Designing a nanobody against a putative pterin-4-alpha-carbinolamine dehydratase

This site on a putative bacterial pterin-4-alpha-carbinolamine dehydratase poses a mixed chemical problem. A helix displays greasy methionines and phenylalanines among charged residues, while a nearby strand offers backbone hydrogen bonds. A binder has to cover the nonpolar surface without leaving buried polar groups unpaired.

Target sequence: MHALTETELEVALSDLEGWEIEKDKLTKLFTFESFRDAMSFLMRLAFEVEEMNHHPEIENVYNKVRFSLTTHDAGSKVTEKDVKLARQIEKLY

Starting nanobody sequence: QVQLVESGGGLVQPGGSLRLSCAASGFTISEYLMTWVRQAPGKGPEWIATIFQTGNIFYADSTKGRFTISRDNAKNTLYLQMTSLKPEDTALYYCARLRVRGGILYLDFYRGPGTQVTVSS

Folding the sequences together gives this model.
């Protein structure tokens, strides 16, 4: 697993609306209608994260959830695993 | 090694009650977020309730008032007391742990094999 090139990142970001690269991490803020809705989403995502064996950094404040995705084994850079996880997050949202 | 084993499921009539247990080993449940989640056939996972390290408890709207999460730290066991059961509550019930550190949730998710609850006349 290797870090994506700038070109590969641009292609991936072209269909990941609202995601951006921040400090070498693939990042997006999601807003839910309530804390309960945010928690429900996170629990559904937890099952998928377990299956993928790839974990996001998650900051949760009430109804807001910020995901920051990176691959530690690739020098804490964005890889295909991160892009796949971002797509799964969008699919579940 | 981390292990969670759920028990207490079964067949129950509508309006009935069940108490689910989740025995944990390999970690101390009071140090983690402990959660009940269920999954009905053909549906995605549905959050039920969470108890935080502090003892604070949150319930999903669908089960609020009917289900009670609790833990016994001495027995390292999580419970879900279910009452007024409905056919809609039929599902495989899992307990799970998660970790939160400094306001960051780690989906360092461990769950058991689940226990089946079937609510039918």
């Amino acid at each position: 697993m290797h870090a994506l090139t700038e070109t590969e990142l641009e292609v991936a970001l072209s269909d990941l609306e609202g995601w951006e690269i921040e400090k070498d991490k693939l990042t997006k803020l999601f807003t839910f209608e309530s804390f309960r809705d945010a928690m429900s989403f996170l629990m559904r995502l937890a099952f998928e994260v377990e299956e993928m064996n790839h974990h996001p950094e998650i900051e949760n404040v009430y109804n807001k959830v910020r995901f920051s995705l990176t691959t530690h084994d690739a020098g804490s850079k964005v890889t295909e695993k991160d892009v796949k996880l971002a797509r799964q997050i969008e699919k579940l949202y | 090694q981390v292990q969670l084993v759920e028990s207490g499921g079964g067949l129950v009539q509508p309006g009935g009650s069940l108490r689910l247990s989740c025995a944990a080993s390999g970690f101390t449940i009071s140090e983690y977020l402990m959660t009940w989640v269920r999954q009905a056939p053909g549906k995605g996972p549905e959050w039920i309730a969470t108890i935080f390290q502090t003892g604070n408890i949150f319930y999903a709207d669908s089960t609020k008032g009917r289900f009670t999460i609790s833990r016994d730290n001495a027995k390292n066991t999580l419970y879900l007391q279910m009452t007024s059961l409905k056919p809609e509550d039929t599902a495989l019930y899992y307990c799970a742990r998660l970790r939160v550190r400094g306001g960051i949730l780690y989906l360092d998710f461990y769950r058991g094999p689940g226990t089946q609850v079937t609510v039918s006349s």

All structures and binding effects described here are computed, not measured. Residues are numbered sequentially along each chain, without an antibody scheme. Each step makes one change to the parent sequence, meaning the best design so far.

We begin with R to Y at position 99, in CDR3, the binder's third variable loop. The arginine has no steady contact with the target. Relative to the parent sequence, predicted binding is essentially unchanged. Tyrosine finds no partner either, and although binder L105 loses touch with target L42, the net effect appears small. R99 stays.

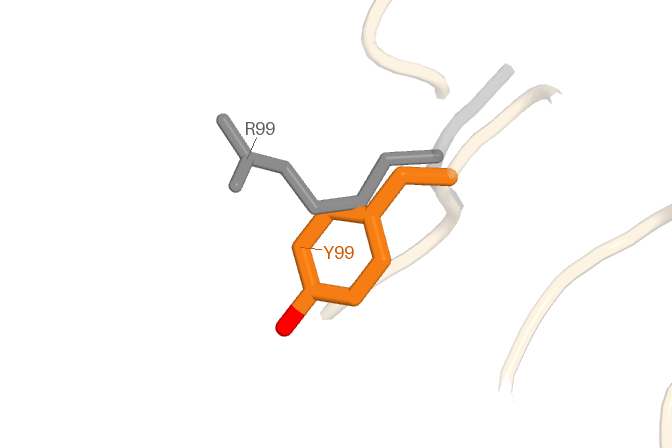
R to Y at position 99, with the old side chain gray and the new one orange; target residues, blue in other close-ups, are too distant to be drawn. Only one of the repeated predictions is pictured each time, with dashes for its possible hydrogen bonds; some don't hold up in repeat predictions, and the text doesn't count them.

Next door comes V to Y at position 100, where the valine also lacks a steady partner. Here the computed call is that binding is up. The tyrosine brushes N60 on the target strand, which suggests that its length lets it reach surface that valine cannot. Y100 joins the parent sequence.

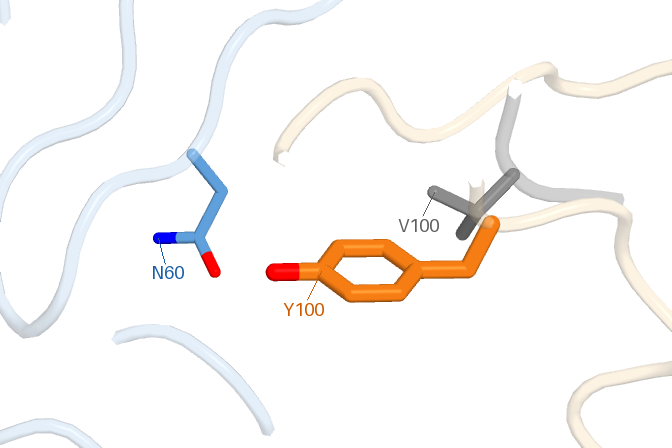
V to Y at position 100, with target N60.

In CDR2, T to I at position 50 replaces a threonine that grazes target M39 and M43. By the model's reckoning, this variant is a weaker binder than the parent sequence. Isoleucine rests against M43, but binder W47, Y94 and L98 lose their respective contacts with target M39, F47 and M43. The extra bulk may unsettle the surrounding fit, and T50 stays.

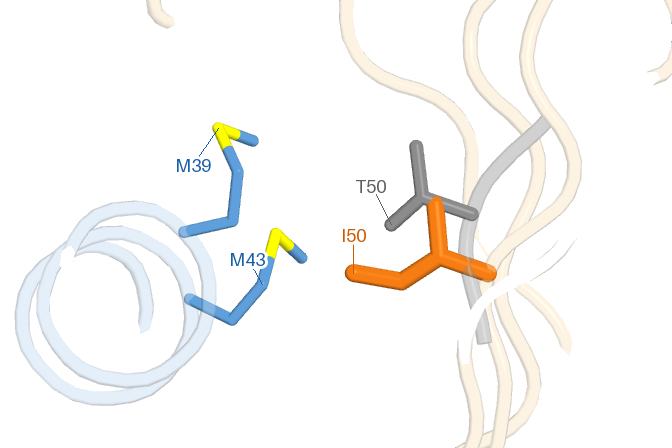
T to I at position 50, with target M39 and M43.

In CDR1, L to F at position 33 alters a leucine in light contact with target M43. The likely effect is that binding gets weaker. The ring only skims target M39, and binder Y94 parts from target F47. Binder Y100 gains a hydrogen bond to target N60, apparently too little to compensate, so L33 is kept.

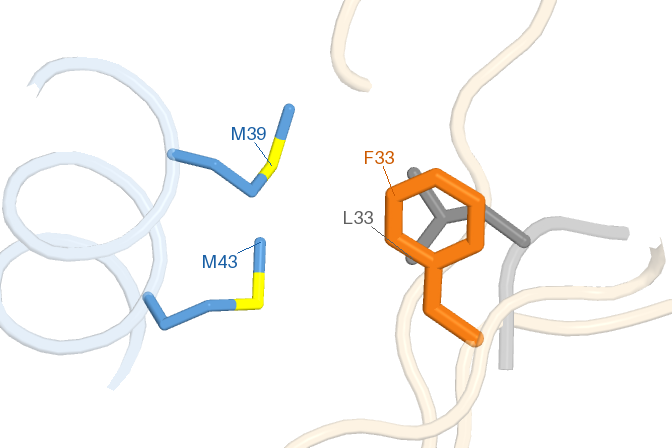
L to F at position 33, with target M39 and M43.

L to Y at position 33 replaces the same leucine beside target M43. The prediction is a probable impairment. Tyrosine makes no steady contact, and binder F52 comes away from target M39. Taken with the phenylalanine result, this suggests that a rigid ring fits this position less well than leucine, which remains.

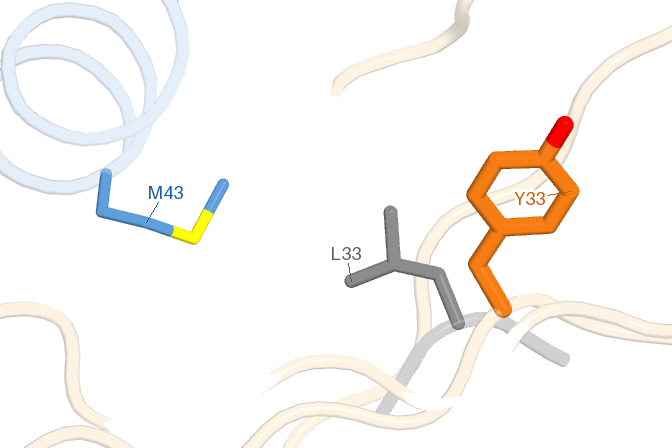
L to Y at position 33, with target M43.

Y to N at position 100 exchanges the ring that brushes target N60 for a short amide. Carrying this change, the binder is expected to attach less firmly. Asparagine has no steady partner, while binder T35 and F52 lose target M43 and M39, respectively. An amide can form hydrogen bonds, but this one probably lacks the reach. Y100 stays.

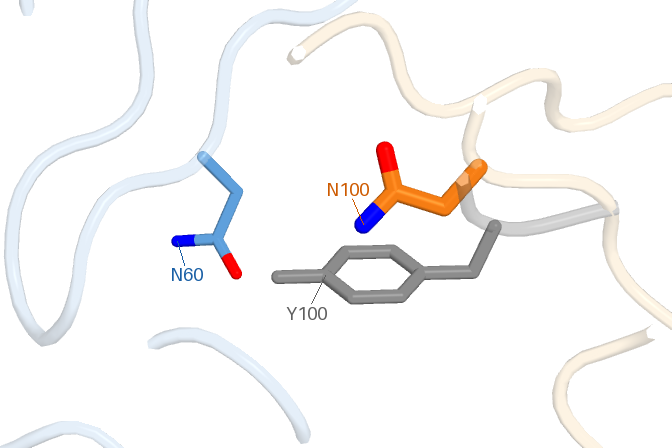
Y to N at position 100, with target N60.

Further along CDR3 is L to T at position 105. The leucine nestles against target L42 and I58, and its backbone hydrogen-bonds to that of I58. Compared with the parent sequence, predicted binding deteriorates. Threonine preserves both interactions with I58 but loses L42, so the longer nonpolar side chain seems to add something that backbone pairing cannot supply. L105 is retained.

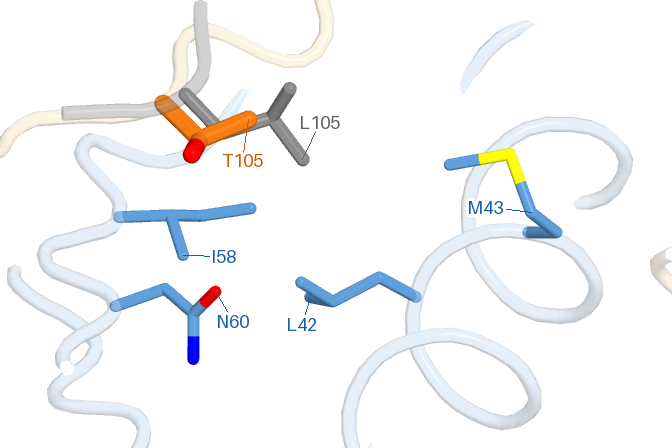
L to T at position 105, with target L42, M43, I58 and N60.

F to W at position 52 enlarges a CDR2 ring that lies against target F35 and M39. The computed call is that binding is down. Tryptophan touches the same residues, so the contacts alone do not explain the loss, though its size may be awkward here. The change is dropped.

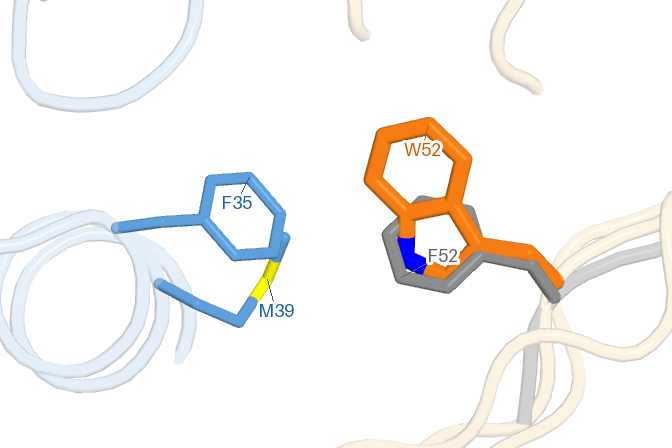
F to W at position 52, with target F35 and M39.

T to S at position 35 takes a methyl group from a CDR1 residue resting on target M43. The model rates this variant a weaker binder than the parent sequence. Serine makes only glancing contact with M43, implying that the methyl provides useful nonpolar packing. T35 stays.

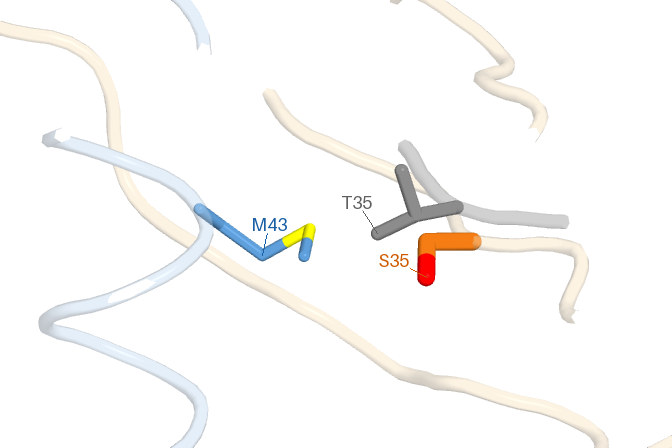
T to S at position 35, with target M43.

In CDR3, F to W at position 109 replaces a ring that meets target A46, F47 and E50. The likely effect is that binding gets neither stronger nor weaker. Tryptophan still covers A46 and F47, and trades packing against E50 for a hydrogen bond. Such a bond may gain little when water could satisfy the same groups. The parent sequence is unchanged.

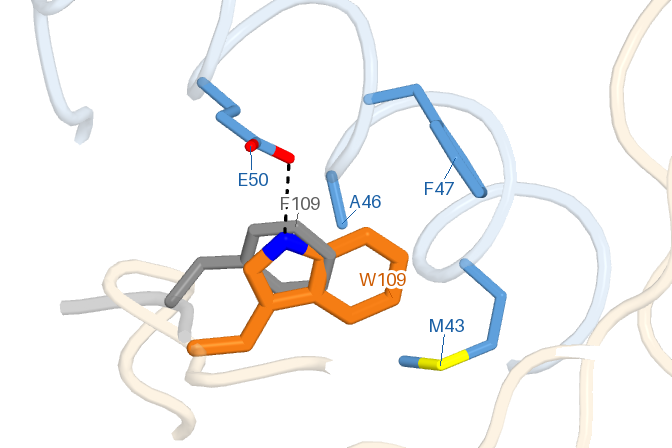
F to W at position 109, with target M43, A46, F47 and E50.

T to Y at position 50 returns to the threonine that lightly touches target M39 and M43. The prediction is a large impairment. Tyrosine presses against both methionines, while binder F52 loses M39. Isoleucine costs something here and tyrosine much more, a pattern consistent with limited room, so T50 remains. Closer contact at one position need not improve the whole interface.

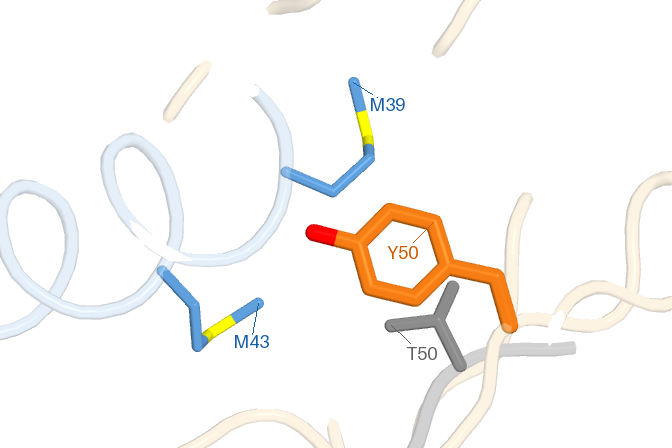
T to Y at position 50, with target M39 and M43.

T to M at position 35 puts a long, flexible side chain where threonine meets target M43. With this change, the binder is expected to attach less firmly. Methionine also contacts M43, leaving the cause unclear. Since serine fares poorly too, threonine's compact, branched shape may be what suits the position, and it is kept.

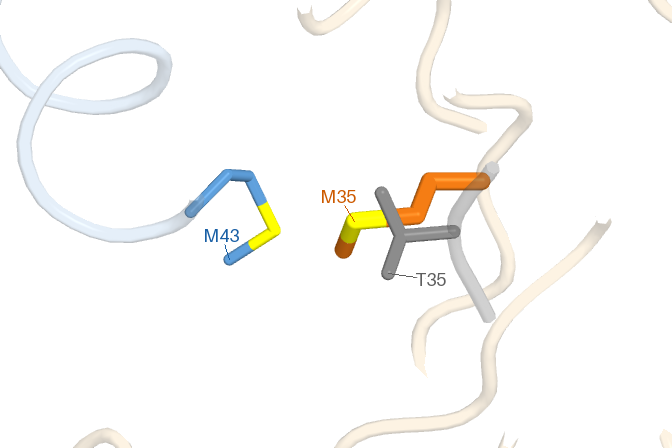
T to M at position 35, with target M43.

Y to G at position 100 removes the side chain that grazes target N60. Relative to the parent sequence, modelled binding deteriorates. Glycine makes no steady contact, and binder F52 again loses target M39. Lost reach and a floppier loop could both contribute. Y100 stays.

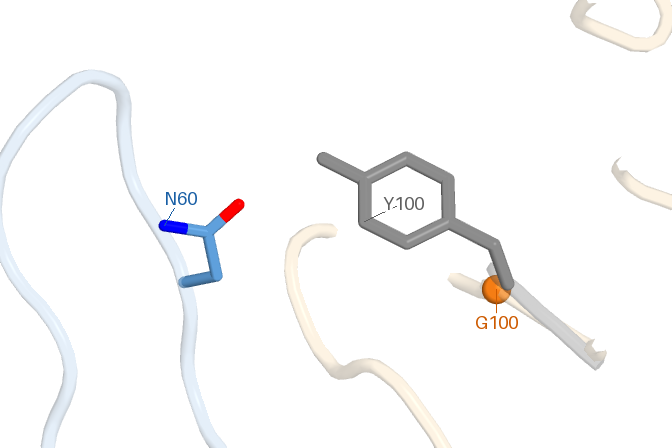
Y to G at position 100, with target N60.

Y to I at position 100 swaps the same ring near target N60 for a branched hydrocarbon. The computed call is that binding is sharply down. Isoleucine still brushes N60, so proximity does not account for the difference. Tyrosine's flat ring, its hydroxyl or both may matter, and it is retained.

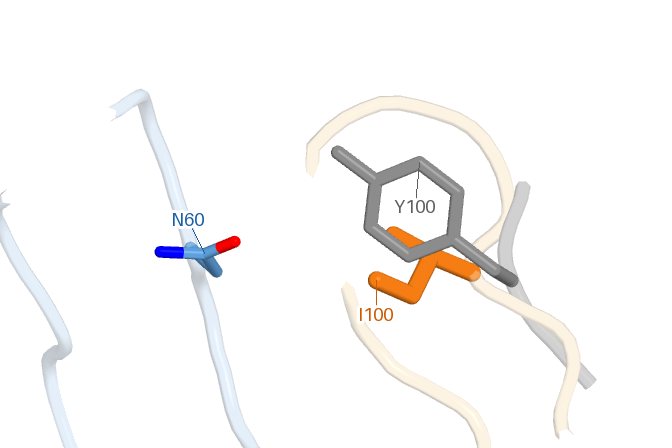
Y to I at position 100, with target N60.

F to L at position 52 puts a smaller nonpolar residue in place of the ring against target F35 and M39. By the model's reckoning, this variant is a stronger binder than the parent sequence. Leucine keeps both partners while the surrounding contacts shift. Binder T35 moves from target M43 to F47, binder T50 settles against target M43, and binder F58 gains target R36. Meanwhile, binder W47 and Y94 give up target M39 and F47, respectively. Given the tryptophan result, less bulk here plausibly lets the binder seat better along the helix. L52 joins Y100 in the parent sequence.

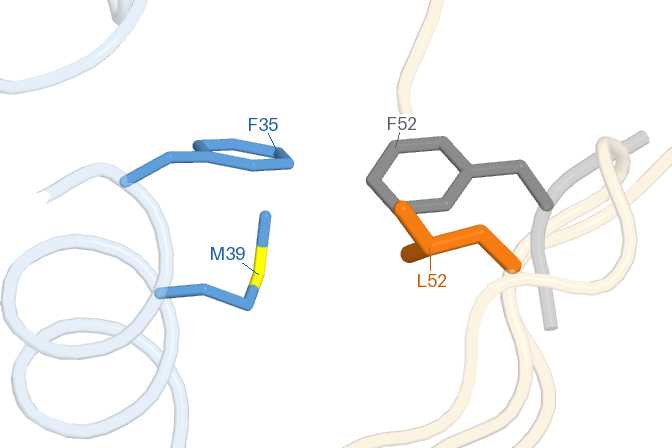
F to L at position 52, with target F35 and M39.

E to S at position 31 removes a CDR1 charge that has no steady target partner. The likely effect is that binding stays about the same. Serine makes no steady contact either, as one would expect of a position outside the interface. E31 stays.

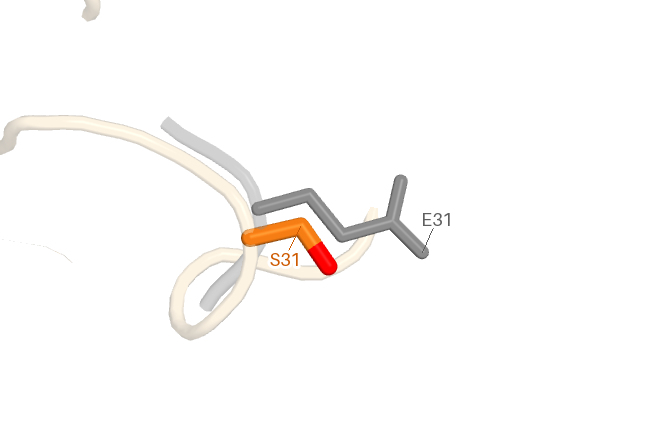
E to S at position 31, with no target residue near enough to be drawn.

I to V at position 57 shortens a CDR2 residue that likewise has no steady target contact. The prediction is a probable impairment. Valine gains no partner, and binder A96 loses its contact with target F47. The effect is presumably indirect, by a route the contacts do not reveal. I57 is kept.

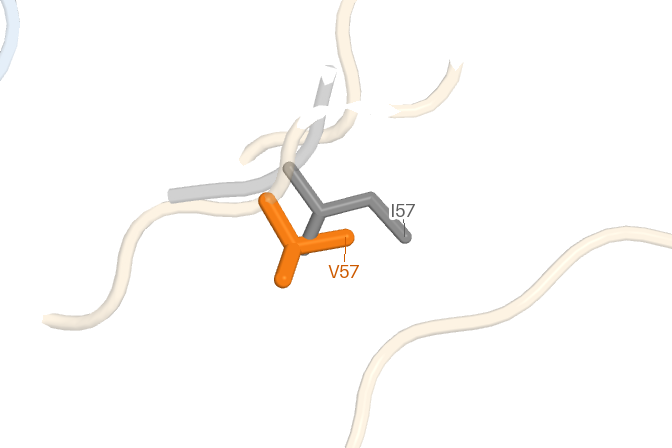
I to V at position 57, with no target residue near enough to be drawn.

F to Y at position 109 adds a hydroxyl to a ring that now lies against target F47 and E50. Carrying this change, the binder is expected to attach more firmly. Tyrosine keeps F47 but not E50. Elsewhere, binder W47 gains a backbone hydrogen bond with target E48, binder L98 reaches target F47, and binder L107 reaches target M52, while binder P45 leaves target F47. The hydroxyl shows no hydrogen bond to the target, so the benefit may come from this wider adjustment, which was not seen with tryptophan in the earlier parent sequence. Y109 is carried forward.

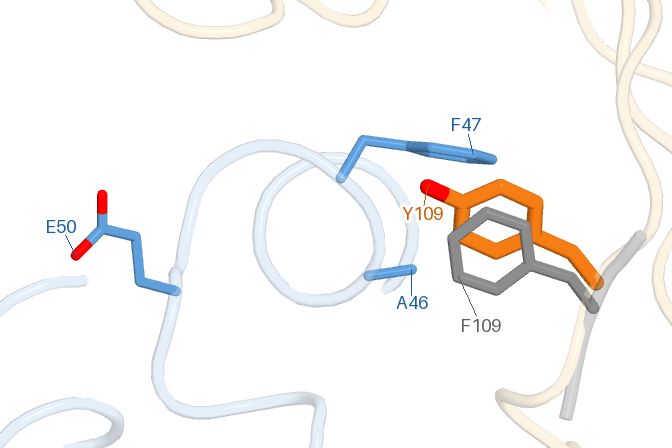
F to Y at position 109, with target A46, F47 and E50.

Y to N at position 100 now recurs in a parent sequence whose tyrosine rests on target M39 and hydrogen-bonds to target N60. Predicted binding deteriorates greatly. Asparagine holds neither contact, and binder G103 loses its backbone pairing with target N60. Binder L33 and L107 also release target M43 and M52, respectively, although binder P45 regains target F47. The penalty is larger than before, probably because the tyrosine now bridges helix and strand and supports the neighboring loop. Y100 stays.

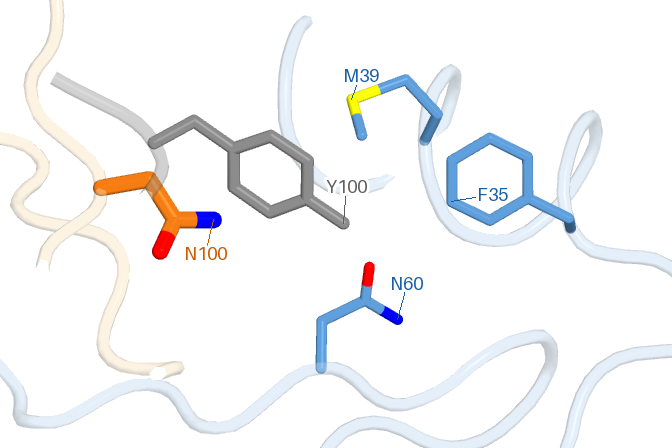
Y to N at position 100, with target F35, M39 and N60.

The best design overall combines F to L at position 52, V to Y at position 100 and F to Y at position 109. It is predicted to bind far better than the starting nanobody, and its interface is modelled with confidence.

Final sequence: QVQLVESGGGLVQPGGSLRLSCAASGFTISEYLMTWVRQAPGKGPEWIATILQTGNIFYADSTKGRFTISRDNAKNTLYLQMTSLKPEDTALYYCARLRYRGGILYLDYYRGPGTQVTVSS

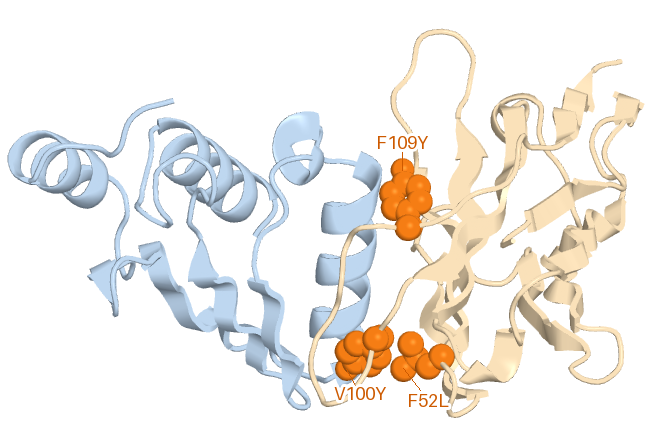
The whole final complex, with the target pale blue, the binder pale orange and the side chains that differ from the start as orange spheres.

For this target, the predictions favor a closely fitted nonpolar surface over F35, M39, M43 and F47 of the helix. On the binder, that means modest side chains in CDR1 and CDR2: leucine at 33 and 52, and threonine at 35 and 50. Binder W47 and F58 also cover the helix, though no step tests them. In CDR3, the predictions favor tyrosine at 100 to span target M39 and N60, leucine at 105 to contact target L42 and I58, and tyrosine at 109 against target F47. The backbones of binder G103 and L105 pair with the target strand.

The same predictions argue against aromatic rings at binder positions 33 and 52, extra bulk at 50, serine or methionine at 35, threonine at 105, and asparagine, glycine or isoleucine at 100. They also favor keeping isoleucine at 57, despite its lack of direct contact. Across this site, they appear to reward side chains that let their neighbors fit as well.